Side-chain requirements for a nanobody against a cupredoxin domain

The site on this target, a cupredoxin domain-containing protein from a Thermoleophilaceae bacterium, mixes aromatic rings with positive charges, mostly on loops. A binder must cover the greasy surfaces while leaving the polar groups with partners or access to water.

Target sequence: MPAKRTLATTLALLVLAASGCGGDDEESGAGSAATGSQSAGGGSAEAKGAVGIKDFKFAPEAVKVKAGGTVTFANADGAKHNAQTDTDADGAFDTGDLQKGDSKAVSFDEPGTYAYYCVYHRFMTGTVEVSE

Starting nanobody: QVQLQESGGGLVQAGGSLRLSCAASGSRVSEYDVGWYRQAPGKLRELVAAITSDGITVYADSVKGRFTISRDNAKNTVYLQMNSLKAEDTAVYYCNANEPGRPGSPEYWGQGTQVTVSS

Folding the sequences together gives this model.
């Protein structure tokens, strides 16, 4: 059998497809800064929660944390987003603007349900459920 | 200010199709983010689909692949094409318009149209 030349050229296209150094997490769309990109599972309240922003949606739509806990909002969309409460909500918050890859942690000290939305896309809504 | 009027609801058999219309007057519908919402008895109102002022479409997971939102600027109307309808799609459907990027801006709602899916 004649000597074969080993050509890696066919794998070069696969290398180009994986050229995204840092941020290889296509699945999690949300920035990697959040502790656990938890899907909405309806689990017990935690000291830390995470909300991913992808495809013009907050996920999970309802996140649960304990009083004194934090929720991290991470934007994986190319579009700019935020998460903010209405002006008449107890414990009002506003993450400020989140560009792609940005994240912001918000602290929740008082039990309650905090309804929020994106000011740029009012149809994007979610809740933070804070328990004792 | 914009006024919204829904139409196209009715009774349909499971697996069937309906097209809802949200006709806008008083303003250009393309200046708003427009959403279709639904509310079944005893349930909270939920987003079904939305189209942004710049034409981006968004769908609830429960309707993705079955429903299509579209906008016809010449007719100043937003449509919701509903295919492969299921009993759980039974609800009053509402059209909503919001000015993008303005906290505290008014929301505009239609009066709703009933969709009933029979088995």
């Amino acid at each position: 059998m004649p000597a074969k030349r080993t050509l890696a050229t066919t794998l070069a296209l696969l290398v180009l497809a994986a050229s995204g150094c840092g941020g290889d997490d296509e699945e999690s769309g949300a920035g990697s800064a959040a502790t656990g990109s938890q899907s909405a599972g309806g689990g017990s309240a935690e000291a830390k929660g995470a909300v991913g922003i992808k495809d013009f949606k907050f996920a999970p739509e309802a996140v649960k944390v304990k009083a004194g806990g934090t929720v991290t909002f991470a934007n994986a969309d190319g579009a700019k987003h935020n998460a903010q409460t209405d002006t008449d909500a107890d414990g009002a918050f506003d993450t400020g603007d989140l560009q792609k890859g940005d994240s912001k942690a918000v602290s929740f000290d008082e039990p309650g349900t905090y309804a929020y939305y994106c000011v740029y896309h009012r149809f994007m809504t979610g809740t933070v459920e804070v328990s004792e | 200010q914009v006024q919204l009027q829904e139409s196209g609801g009715g009774l349909v058999q499971a697996g069937g199709s309906l097209r809802l219309s949200c006709a806008a007057s008083g303003s250009r519908v393309s200046e708003y983010d427009v959403g279709w919402y639904r509310q079944a008895p005893g349930k909270l109102r939920e987003l079904v689909a939305a189209i942004t002022s710049d034409g981006i479409t968004v769908y609830a997971d429960s309707v993705k692949g079955r429903f299509t939102i579209s906008r016809d600027n010449a007719k100043n109307t937003v449509y919701l094409q509903m295919n492969s309808l299921k009993a759980e799609d039974t609800a009053v459907y509402y059209c909503n318009a919001n000015e993008p990027g303005r906290p505290g801006s008014p929301e505009y709602w239609g009066q709703g149209t009933q969709v009933t899916v029979s088995s």

All structures and binding outcomes here are computed predictions, and none has been measured. Residues are numbered sequentially along each chain, without an antibody numbering scheme. Each step alters the incumbent, the best design so far, and is compared with it.

Initially, the binder's Asp33, Leu47, Ala50, Thr52 and Val58 surround the target's Phe123. Its Ile56 and Val58 meet target Phe56, and its Asp61 pairs with target Lys57. In CDR3, Asn98 and Pro103 rest against the target's Arg122 and Val119, respectively.

The first step puts arginine in place of Tyr59 in CDR2, and the ranking is essentially unchanged. Both side chains only graze the target's Lys57, which may explain why the added charge matters little. The starting design remains the incumbent.

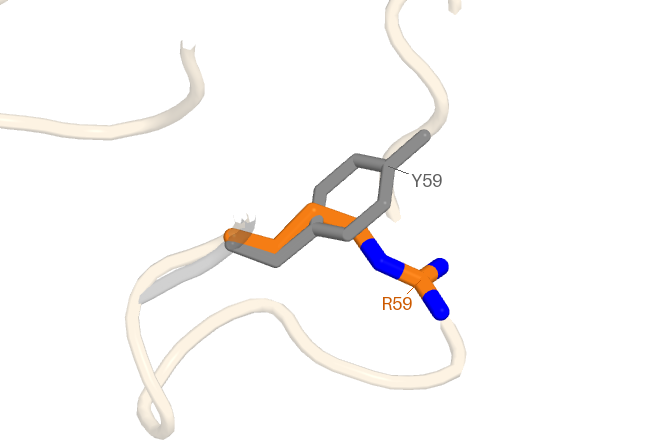
Arginine in place of Tyr59, with the old binder overlaid on the new pose; close-ups show old side chains in gray, new ones in orange and any nearby target residues in blue. Throughout, dashed lines are the polar contacts of just the one model drawn; the discussion ignores those that don't recur across predictions.

Arginine in place of Ile56 in CDR2, with isoleucine in place of Arg102 and leucine in place of Glu107 in CDR3, scores level with the incumbent. Binder position 56 still lies against target Phe56, and position 102 still only brushes target Val119. Leu107 makes fuller contact with target Arg122 than glutamate does, and the binder's Tyr37 reaches target Phe123. These contacts bring no net gain, and the set is dropped.

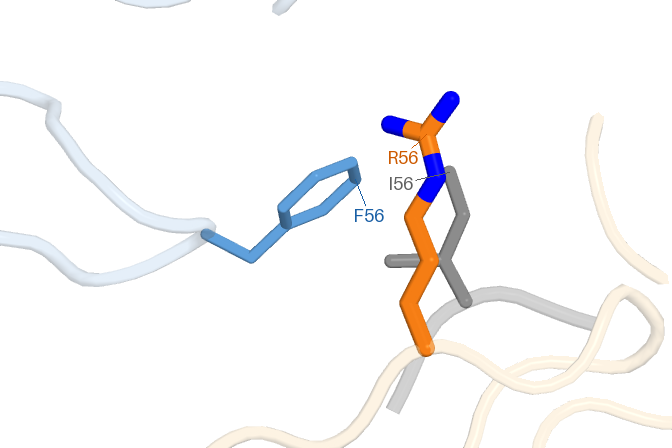
Arginine in place of binder Ile56, beside target Phe56.

Phenylalanine in place of Val58 in CDR2 ranks far lower and is discarded. Valine fits among the target's Phe56, Lys57 and Phe123, whereas the variant cannot be placed on the target with confidence. The ring is probably too large for this enclosed position.

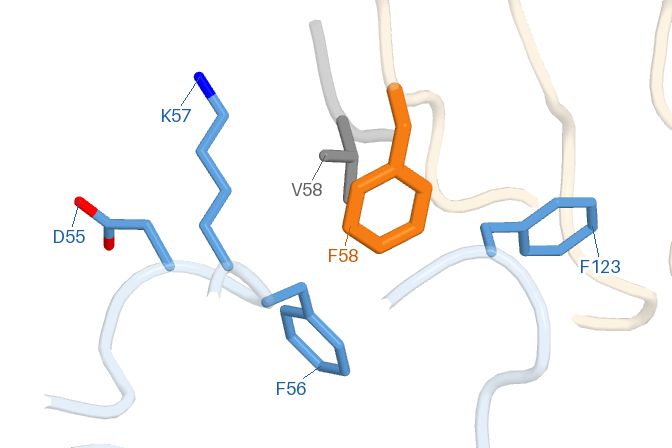
Phenylalanine in place of Val58, with target Asp55, Phe56, Lys57 and Phe123.

Asparagine in place of Gly104 in CDR3 is predicted to stabilize the complex. Glycine only skims the target's Arg122. Asparagine lies against target Asp86, hydrogen bonds to the side chain and backbone of target Thr87, and bonds through its own backbone to target Tyr117. The adjacent binder Ser105 also gains hydrogen bonds to Arg122. A small amide seems well matched to this polar patch, and the variant becomes the incumbent.

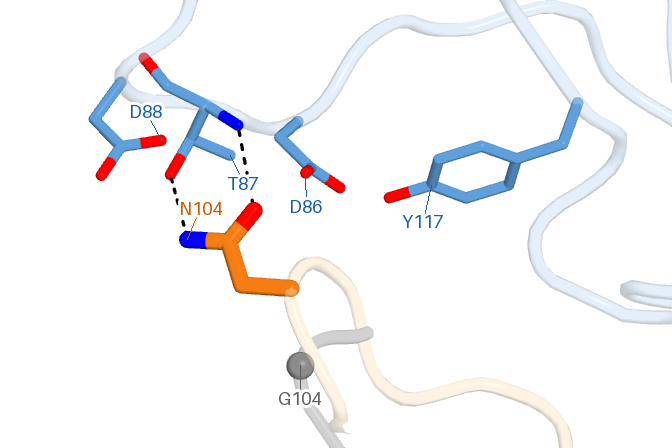
Asparagine in place of Gly104, with target Asp86, Thr87, Asp88 and Tyr117.

The next step combines asparagine in place of Ile56, aspartate in place of Glu99 in CDR3 and leucine in place of Glu107, and is superior by the score. Binder Asn56 keeps the contact with target Phe56, Asp99 gives up glutamate's marginal contacts, and Leu107 settles against target Arg122. The pose shifts: binder Thr52 reaches Phe56, and binder Asn98 hydrogen bonds to the backbone of target Tyr120 and Arg122. Meanwhile, the binder's Gly101 loses a backbone bond to target Val119, and its Asn104 leaves Asp86 and the Thr87 backbone. All three substitutions are carried forward, though none can be credited individually.

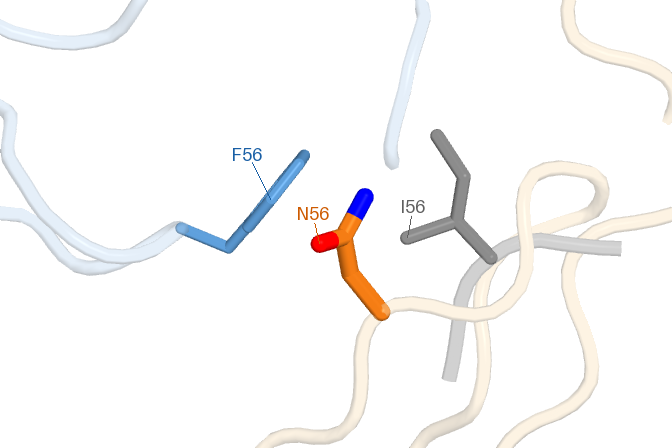
Asparagine in place of binder Ile56, next to target Phe56.

Glycine in place of Leu107 scores below the incumbent. The contact with target Arg122 disappears and the pose moves. Binder Pro103 gains a backbone hydrogen bond to Arg122, but Asn98 loses both of its bonds to the target backbone. Leucine, which stays, may steady this arrangement by lying along the arginine's hydrocarbon stem.

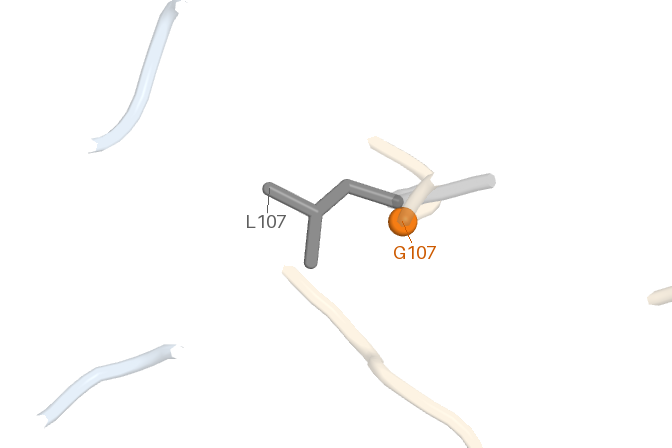
Glycine in place of Leu107, with the old binder overlaid on the new pose.

With aspartate in place of Asn98, the design ranks about the same. A salt bridge to target Arg122 replaces the hydrogen bonds to the target backbone, and binder Ser105 gains a backbone bond to that arginine. The exchange appears roughly even, and Asn98 is retained.

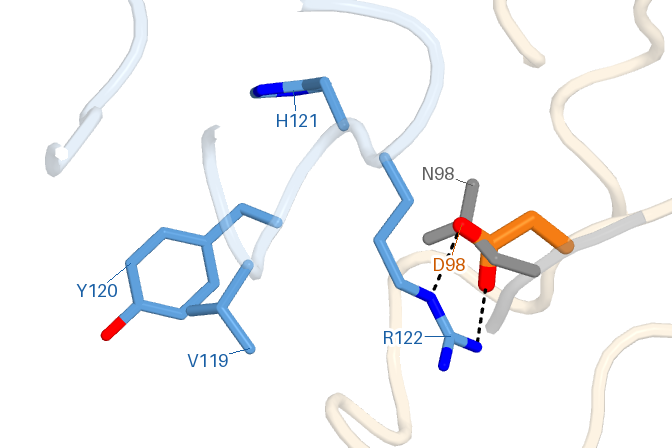
Aspartate in place of Asn98, with target Val119, Tyr120, His121 and Arg122.

Threonine in place of Asp54 in CDR2 is predicted to be helpful and joins the incumbent. Neither residue touches the target consistently, and the only change elsewhere is that binder Val58 loses contact with target Phe56. The contacts do not explain the gain.

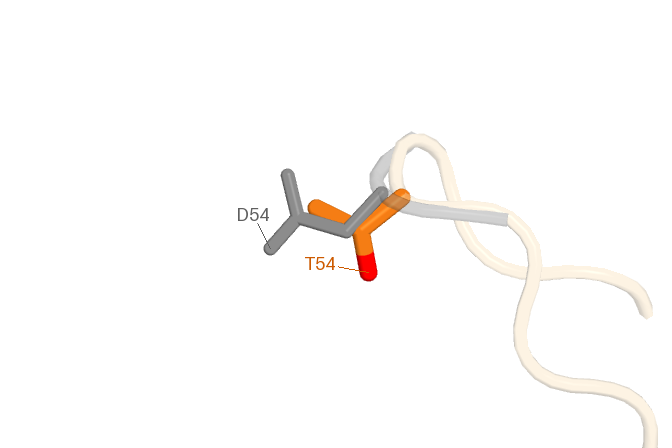
Threonine in place of Asp54, with no target residue close enough to show.

Isoleucine in place of Thr52 in CDR2 is predicted to destabilize the complex greatly and is dropped. Both residues touch the target's Phe56 and Phe123, and the variant even adds contacts from binder Tyr37 to Phe123 and from binder Asp61 to target Lys57. The contacts do not account for the loss, although extra bulk or the missing hydroxyl could be responsible.

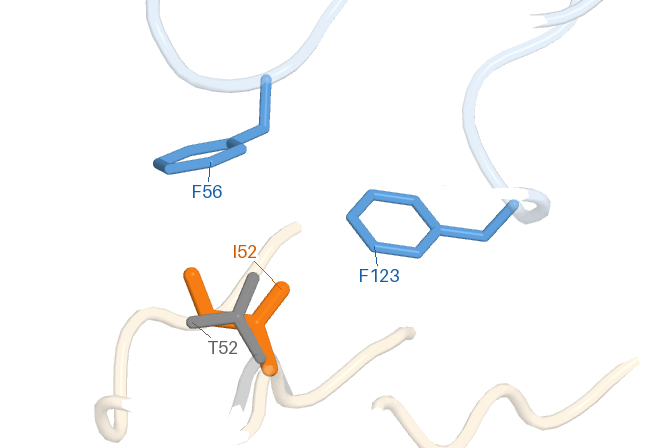
Isoleucine in place of Thr52, with target Phe56 and Phe123.

Together, methionine in place of Asp33 in CDR1, lysine in place of Tyr59 and isoleucine in place of Pro100 in CDR3 score far below the incumbent. Beforehand, Asp33 lies against target Phe123, Tyr59 bonds through its backbone to target Lys57, and Pro100 grazes target Tyr120. The variant has no reliable predicted pose, so the cause cannot be assigned, and all three are discarded.

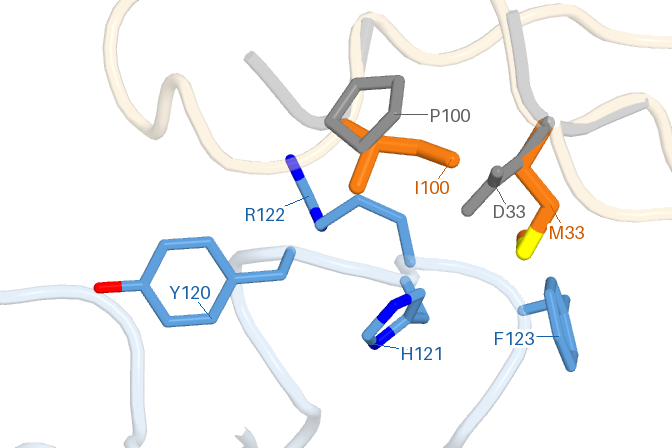
Methionine in place of Asp33 and isoleucine in place of Pro100, overlaid on the earlier pose near target Tyr120, His121, Arg122 and Phe123.

Histidine in place of Asn98 is predicted to be harmless, without advancing the design. It keeps contact with target Arg122 but lacks the bonds to the target backbone, while binder Asp61 gains a salt bridge to target Lys57. Those bonds thus seem replaceable, but the incumbent stands.

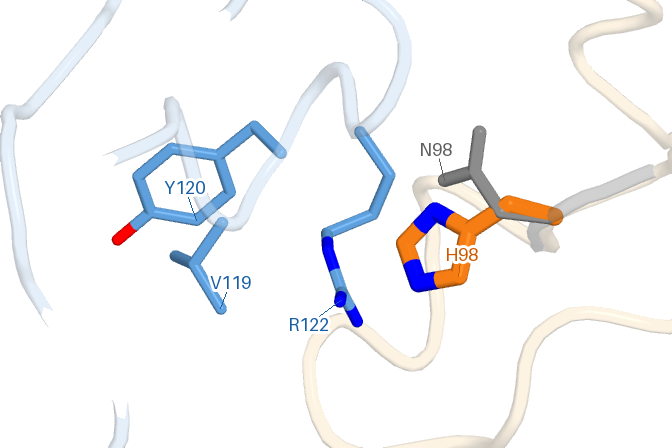
Histidine in place of Asn98, with the old binder overlaid on the new pose, near target Val119, Tyr120 and Arg122.

Isoleucine in place of Arg102, now on its own, ranks higher and is adopted. Arginine makes no lasting contact and isoleucine only brushes target Val119, but binder Asn104 now rests against target Tyr117. The benefit may be indirect, through the shape of CDR3 or the removal of positive charge near a basic site.

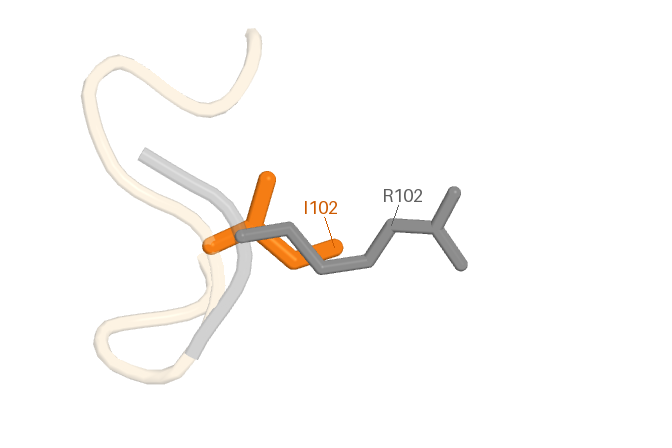
Isoleucine in place of Arg102, with no target residue close enough to show.

Phenylalanine in place of Asn104 is inferior by the score. The ring meets target Gln84, and the contact and backbone bond with target Val119 survive. However, both the hydrogen bond and the packing with target Tyr117 are lost, as is the bond from binder Tyr59 to target Lys57. Asparagine stays, its hydrogen bonding apparently worth more here than a larger nonpolar surface.

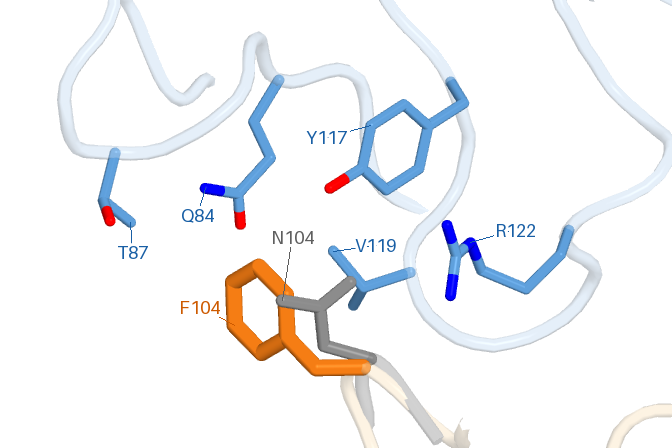
Phenylalanine in place of Asn104, with the old binder overlaid on the new pose, near target Gln84, Thr87, Tyr117, Val119 and Arg122.

Aspartate in place of Asn98, tried in the present incumbent, ranks lower and is dropped. It still touches target Arg122 and bonds to its backbone, but loses the bond to target Tyr120 and this time forms no salt bridge. The difference from the earlier attempt suggests that its value depends on the rest of the binder, which now carries Thr54 and Ile102.

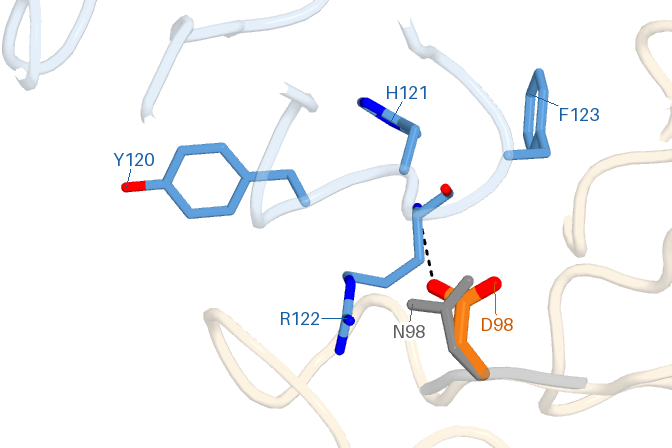
Aspartate in place of Asn98, with target Tyr120, His121, Arg122 and Phe123.

Glutamine in place of Thr52 is predicted to be harmful. It still touches target Phe56 and Phe123, but binder Asn56 leaves Phe56 and binder Asn98 loses both bonds to the target backbone. Since polar and nonpolar replacements, both larger, fare worse, space is probably limiting. Threonine remains.

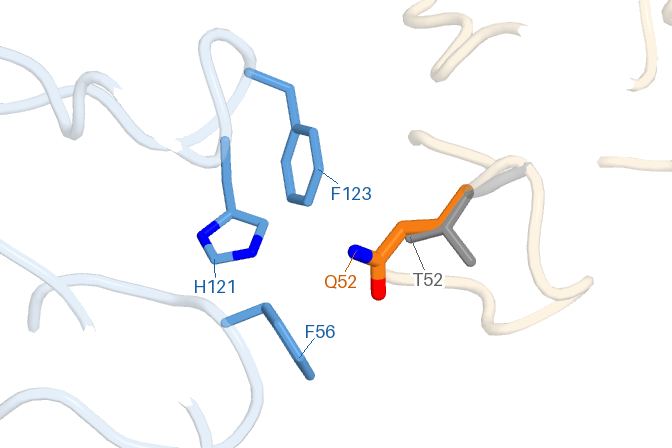
Glutamine in place of Thr52, with the old binder overlaid on the new pose, near target Phe56, His121 and Phe123.

Phenylalanine in place of Asn98 scores far below the incumbent and is not kept. It spreads over the target's Val119, Tyr120 and Arg122 but makes no hydrogen bonds. Histidine also lacks those bonds without a penalty, so the likelier problem is a larger, wholly nonpolar ring against polar backbone groups.

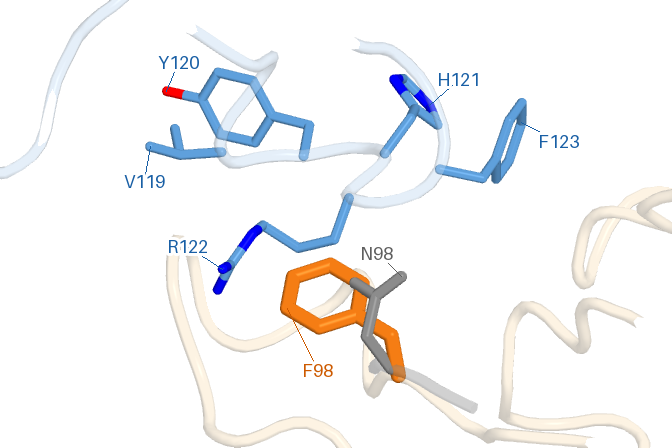
Phenylalanine in place of Asn98, with target Val119, Tyr120, His121, Arg122 and Phe123.

The best design overall carries Thr54, Asn56, Asp99, Ile102, Asn104 and Leu107. It ranks far higher than the starting nanobody, and its interface is predicted with confidence.

Final nanobody: QVQLQESGGGLVQAGGSLRLSCAASGSRVSEYDVGWYRQAPGKLRELVAAITSTGNTVYADSVKGRFTISRDNAKNTVYLQMNSLKAEDTAVYYCNANDPGIPNSPLYWGQGTQVTVSS

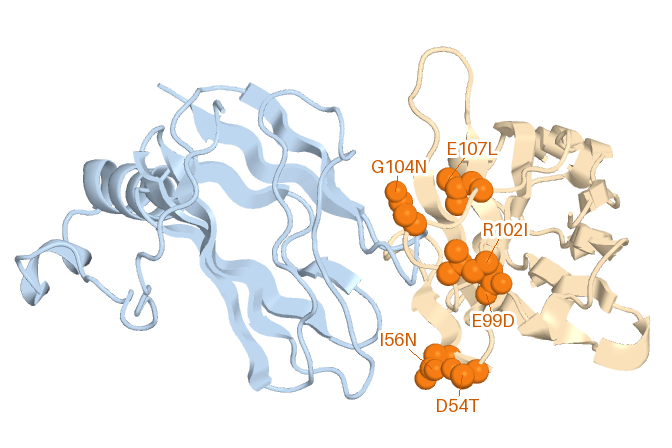
The final complex, with the target in pale blue, the binder in pale orange and side chains that differ from the start as orange spheres.

The predictions favor a close fit around the target's Phe56, Lys57 and Phe123. Binder Asp33, Leu47, Ala50, Thr52 and Val58 enclose Phe123, Thr52 and Asn56 cover Phe56, and Asp61 and the Tyr59 backbone engage Lys57. Compact side chains are preferred at binder positions 52 and 58, where every enlargement tried ranks lower.

Along the target's Tyr117 to Arg122, the predictions favor small hydrogen-bonding side chains with nonpolar support. Binder Asn98 reaches the backbone of Tyr120 and Arg122, Asn104 engages Tyr117 and Val119, and Pro103, Ser105 and Leu107 complete the contact. At the margins, the binder's Thr54 and Ile102 are preferred to the original charged residues, for uncertain reasons. The substitutions to avoid are phenylalanine at binder positions 58, 98 and 104, isoleucine or glutamine at 52, and glycine at 107, while aspartate at 98 is at best neutral.